# Side-chain changes in a nanobody against a ChsH2 OB-fold protein

The target is a ChsH2 C-terminal OB-fold domain-containing protein from Eubacteriales, and the sequence here may be just one domain of it. The binding site consists mostly of β-strands and neighbouring loops.

Target sequence: MTKVLKVELPFDLRTSYDNNIFFETAHNEKKFILPYCNSCNQYYWPAGFICQHCGSKDVEWREASGRGKLYSFVEGRFAFHPAIKEYLPIAICTVDLDEGPRVFGRLVNYDDIEKVPYDVPVNLVWLEDEAKGITITGWELEANTEDK

Starting nanobody: QVQLVESGGGSVQAGGSLRLSCAASGKFDFIIVMGWFRQAPGKEREGVAALFEVFGLLYYADSVKGRFTVSLDNAKNTVYLQMNSLKPEDTALYYCAAQTLTTRGGKMYLDPPYWGQGTQVTVSA

All structures and binding outcomes here are computed predictions, not measurements. Numbering is sequential along each chain, and each variant is built on and compared with the current lead.

## K107R

K107R in CDR3 is predicted to be tolerated, ranking about level with the starting design. Lysine and arginine both rest against target Tyr118, so either long, basic side chain seems to serve. The starting design remains the lead.

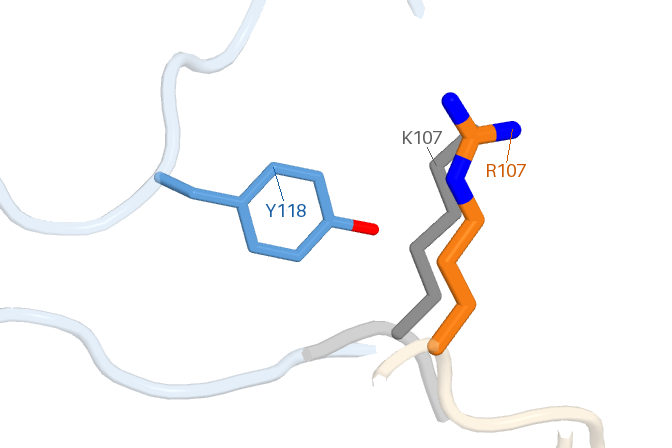
K107R beside target Tyr118, with the old side chain gray, the new one orange and the target blue. Here and below, any dashes link polar atoms that lie close in one sampled model; a bond that most other predictions lack is treated as absent in the text.

## F30Y and V33I

Together, F30Y and V33I in CDR1 are predicted to improve binding. Tyrosine keeps the contact with target Phe104, and the larger isoleucine stays on target Phe80. Binder Gln99 and Pro113 now also reach Phe80, suggesting a snugger enclosure of that ring, though neither change can be credited alone. Both are carried forward.

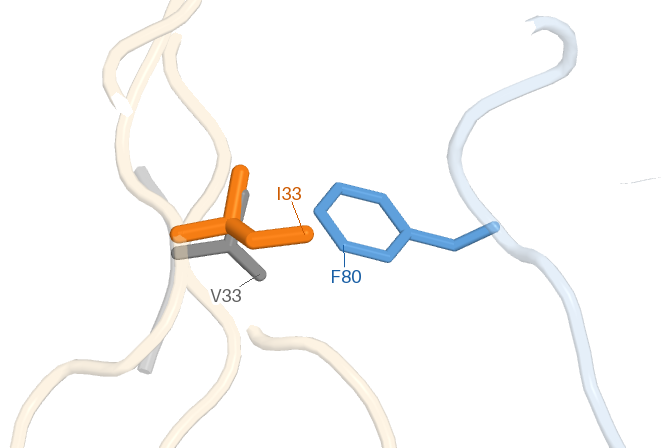
V33I next to target Phe80.

## L58T and Q99E

The variant with L58T in CDR2 and Q99E in CDR3 ranks worse and is dropped. Threonine keeps the backbone hydrogen bond to target Asp12 and the contact with Arg14, but loses Leu13. Binder residue 99 moves from target Phe80 to Phe78. Reduced nonpolar contact, or a negative charge beside an aromatic ring, may outweigh the hydrogen bonds gained elsewhere.

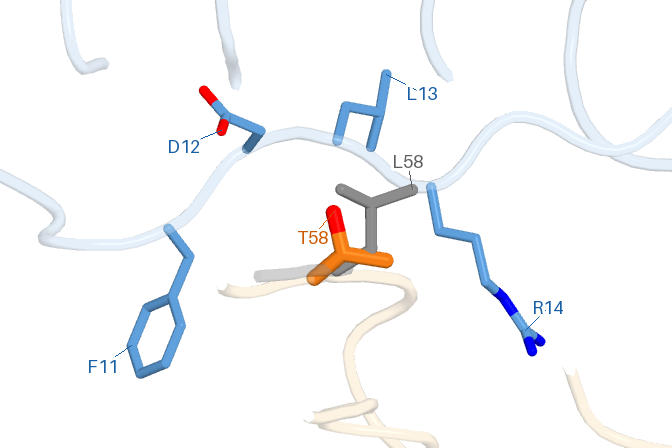
L58T along target Phe11, Asp12, Leu13 and Arg14.

## Y30L and L57V

Combining Y30L in CDR1 with L57V in CDR2 is predicted to impair binding. Leucine still meets target Phe104, but without an aromatic ring. The shorter valine keeps target Phe11 while trading Leu13 for Asp12. Either could thin the hydrophobic packing, and neither is kept.

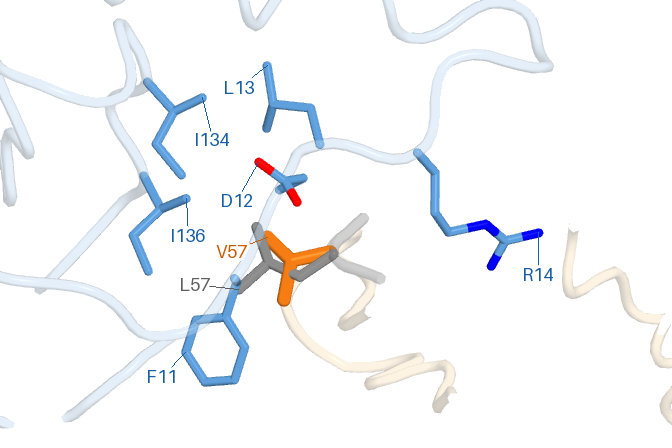
L57V among target Phe11, Asp12, Leu13, Ile134 and Ile136.

## Y109W

With Y109W alone in CDR3, the nanobody is predicted to bind more tightly. Tyrosine only grazes target Val74, whereas tryptophan lies against target Glu75, Arg77 and Glu114, and the binding pose adjusts. The broad indole probably covers the carbon-rich stems of these charged side chains. This variant becomes the current lead.

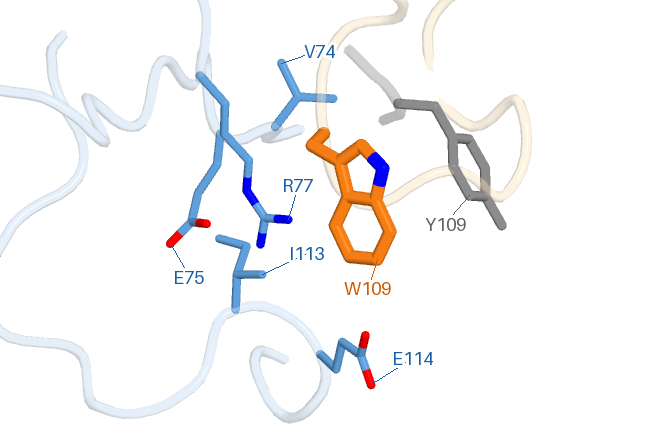
Y109W near target Val74, Glu75, Arg77 and Glu114, with the old binder overlaid on the new pose.

## F55N and R104G

F55N in CDR2 plus R104G in CDR3 is predicted to be severely damaging. Binder Phe55 sits against target Ile92, Gly105 and Arg106, while the small, polar asparagine makes only glancing contacts.

Binder Arg104 hydrogen-bonds to the backbone of target Tyr71, leans on Tyr71 and Tyr118, and forms a salt bridge with Asp119. Glycine does none of this, and the nanobody shifts. Two likely anchors disappear at once, so their costs cannot be separated. The lead is unchanged.

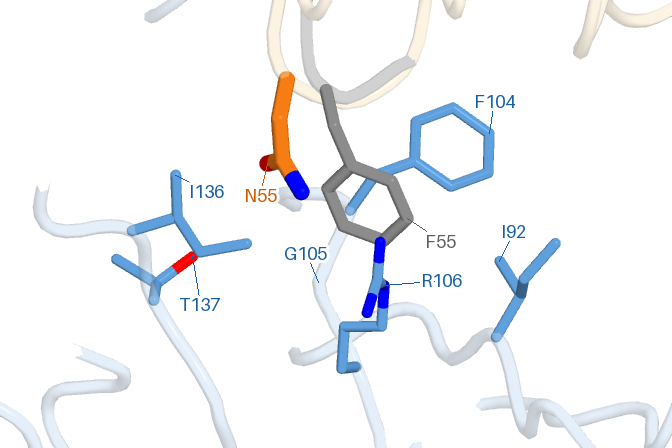
F55N facing target Ile92, Gly105, Arg106 and Ile136.

## L58I and L110I

The pairing of L58I in CDR2 and L110I in CDR3 is predicted to be advantageous. Binder residue 58 keeps the same partners, target Asp12 and Arg14. Binder residue 110 stays on target Val74, leaves Gly76, and adds a backbone hydrogen bond with Arg77 to the one with Glu75. Binder Glu53 also regains its salt bridge to target Arg14.

Isoleucine's β-branching favors an extended backbone, which may help strand pairing at either position. Both changes join the lead.

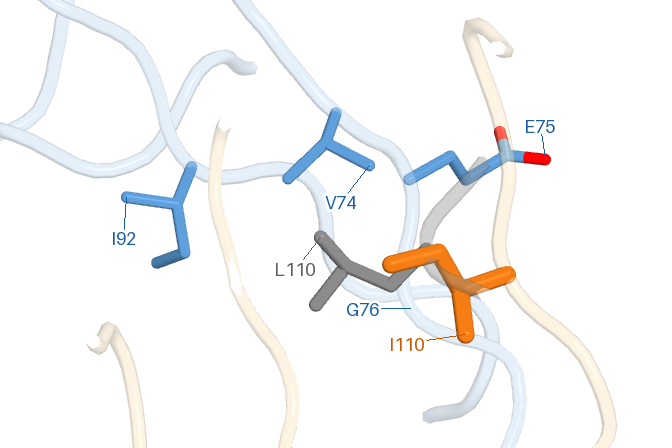
L110I alongside target Val74, Glu75, Gly76 and Ile92.

## L101I and T103I

A variant carrying L101I and T103I in CDR3 is predicted to bind more weakly. Binder residue 101 leaves target Phe73 and Val74 for Ile92, binder residue 103 loses target Tyr71, and the pose moves. Shape seems to matter more here than added hydrophobicity. The pair is discarded.

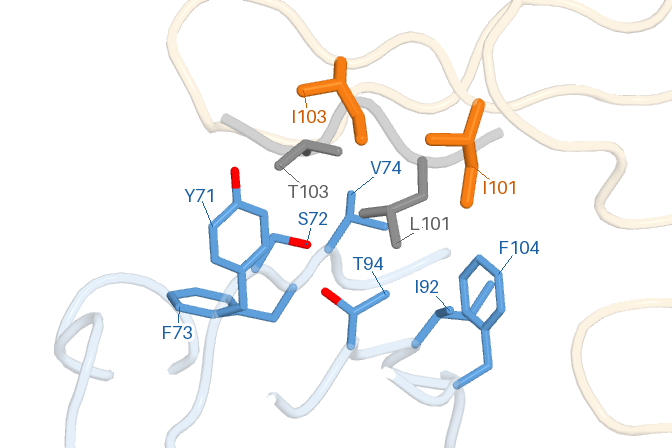
L101I and T103I near target Tyr71, Phe73, Val74 and Ile92.

## L51F and P113A

L51F in CDR2 with P113A in CDR3 ranks worse than the current lead, which stays. Phenylalanine makes fuller contact with target Arg14 than leucine does. However, proline touches both target Phe78 and Phe80, while alanine reaches only Phe80 in an altered pose. Losing proline's ring may cost more than the phenylalanine adds.

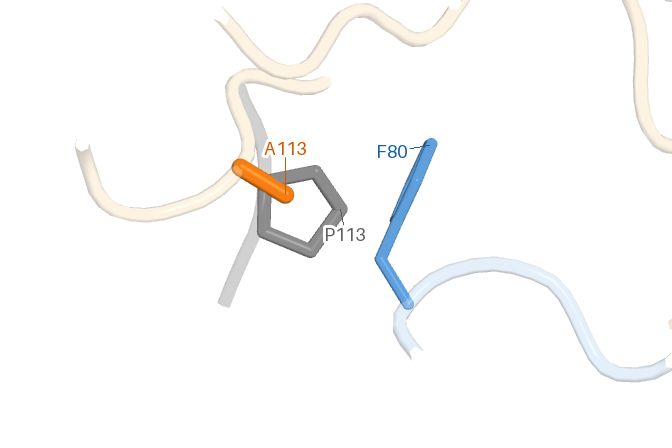
P113A by target Phe80, with the old binder overlaid on the new pose.

## F52D and R104N

F52D in CDR2 and R104N in CDR3 are together predicted to impair binding greatly. Aspartate gives up phenylalanine's hydrophobic contacts with target Phe11 and Ile92. Asparagine, shorter than arginine and uncharged, loses the network with target Tyr71, Tyr118 and Asp119. Neither finds a lasting partner, and neither is adopted.

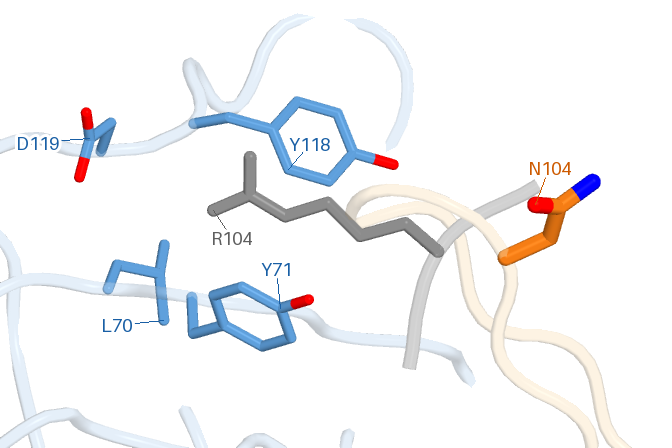
R104N opposite target Leu70, Tyr71, Tyr118 and Asp119.

## T103L and D111E

The CDR3 changes T103L and D111E are predicted to weaken binding and are set aside. Threonine's contact with target Tyr71 gives way to a faint brush with Ser72. Glutamate loses aspartate's contact with target Arg77 despite having the same charge. The nanobody repositions, suggesting that at least one of the longer side chains fits poorly.

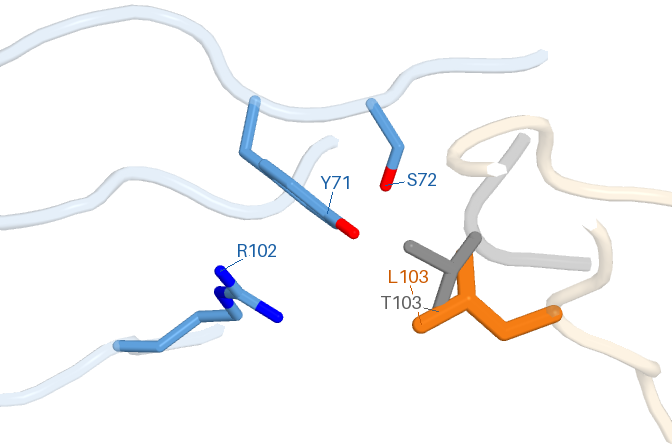
T103L near target Tyr71, Ser72 and Arg102.

## A50G and D111G

With A50G in CDR2 and D111G in CDR3, the design ranks far worse. Alanine's methyl contact with target Phe80 disappears, as does aspartate's contact with target Arg77, and the pose changes. The glycines may also loosen their loops. The current lead stands.

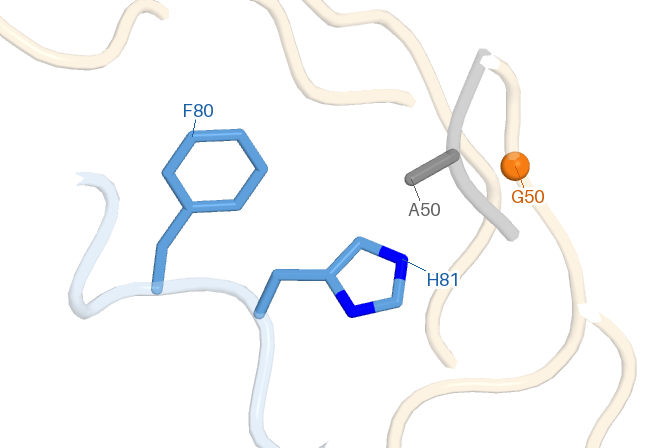
A50G beside target Phe80 and His81.

## E53D and P113G

Introducing E53D in CDR2 and P113G in CDR3 gives a variant predicted to bind much more weakly. Aspartate preserves the salt bridge to target Arg14, but glycine loses both target Phe78 and Phe80 as the nanobody moves. That points toward the missing proline, although the shorter acid could contribute. Neither change goes forward.

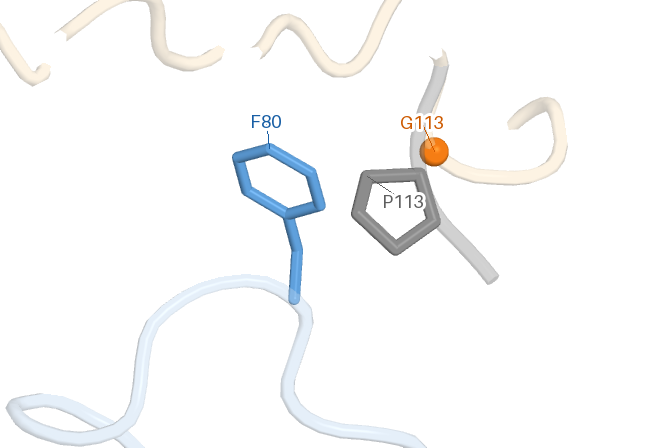
P113G by target Phe80, with the old binder overlaid on the new pose.

## L57F

The single CDR2 change L57F is predicted to be damaging and is not kept. Phenylalanine retains leucine's contacts with target Phe11, Leu13 and Ile134 and adds Ile136, while binder Tyr59 loses target Phe11. These contacts do not clearly explain the result, though the ring may crowd its neighbours.

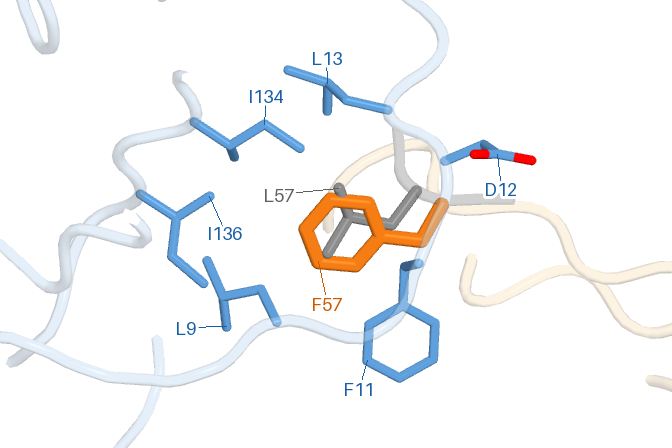
L57F among target Phe11, Leu13, Ile134 and Ile136.

## F55I and A98K

F55I in CDR2 combined with A98K in CDR3 ranks far worse, leaving the lead in place. Isoleucine loses phenylalanine's contacts with target Ile92, Gly105 and Ile136 and only skims Arg106, so hydrophobicity alone seems insufficient. Lysine, like alanine, hardly meets target Phe80, but its bulk and charge could contribute to the altered pose.

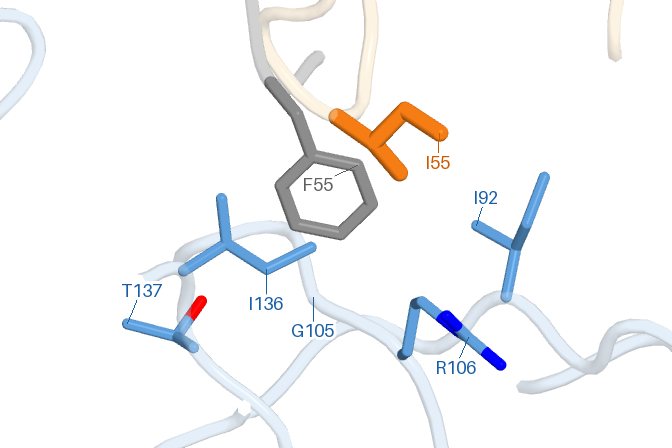
F55I facing target Ile92, Gly105, Arg106 and Ile136.

## The design with F30Y, V33I, L58I, Y109W and L110I

The best design overall carries these five changes. It ranks far better than the start, and its interface is predicted with confidence.

Final sequence: QVQLVESGGGSVQAGGSLRLSCAASGKFDYIIIMGWFRQAPGKEREGVAALFEVFGLIYYADSVKGRFTVSLDNAKNTVYLQMNSLKPEDTALYYCAAQTLTTRGGKMWIDPPYWGQGTQVTVSA

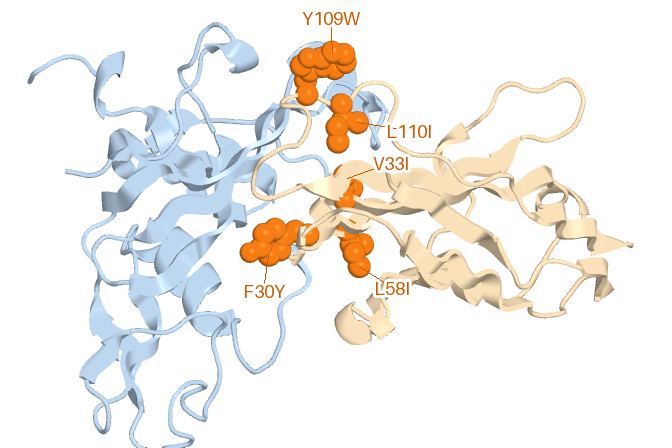
The final complex, with the target pale blue, the binder pale orange and side chains that differ from the start as orange spheres.

## What this target wants from a binder

The predictions favor backbone pairing in two places: binder Gly56 and Ile58 with target Arg14 and Asp12, and binder Met108 and Ile110 with the target's Glu75 to Arg77 stretch. Beside the latter, tryptophan at binder position 109 is the only gain traced to a single change.

They also favor well-fitted hydrophobic groups. Binder Tyr30, Phe52 and Phe55 supply aromatic rings around target Phe104, Phe11 and Ile92, while a medium-sized leucine suits binder position 57. Binder Ile33, Phe37, Ala50 and Pro113 cradle the target loop bearing Phe78 and Phe80. Charges are complementary, with binder Arg104, Glu53 and Asp111 facing target Asp119, Arg14 and Arg77, respectively.

On the binder, the predictions argue against removing the rings at 52, 55 or 113, shortening Arg104, putting glycine at 50 or 111, or enlarging Leu57 or Thr103. Apart from L57F, these warnings rest on paired changes, so each position's own share remains uncertain.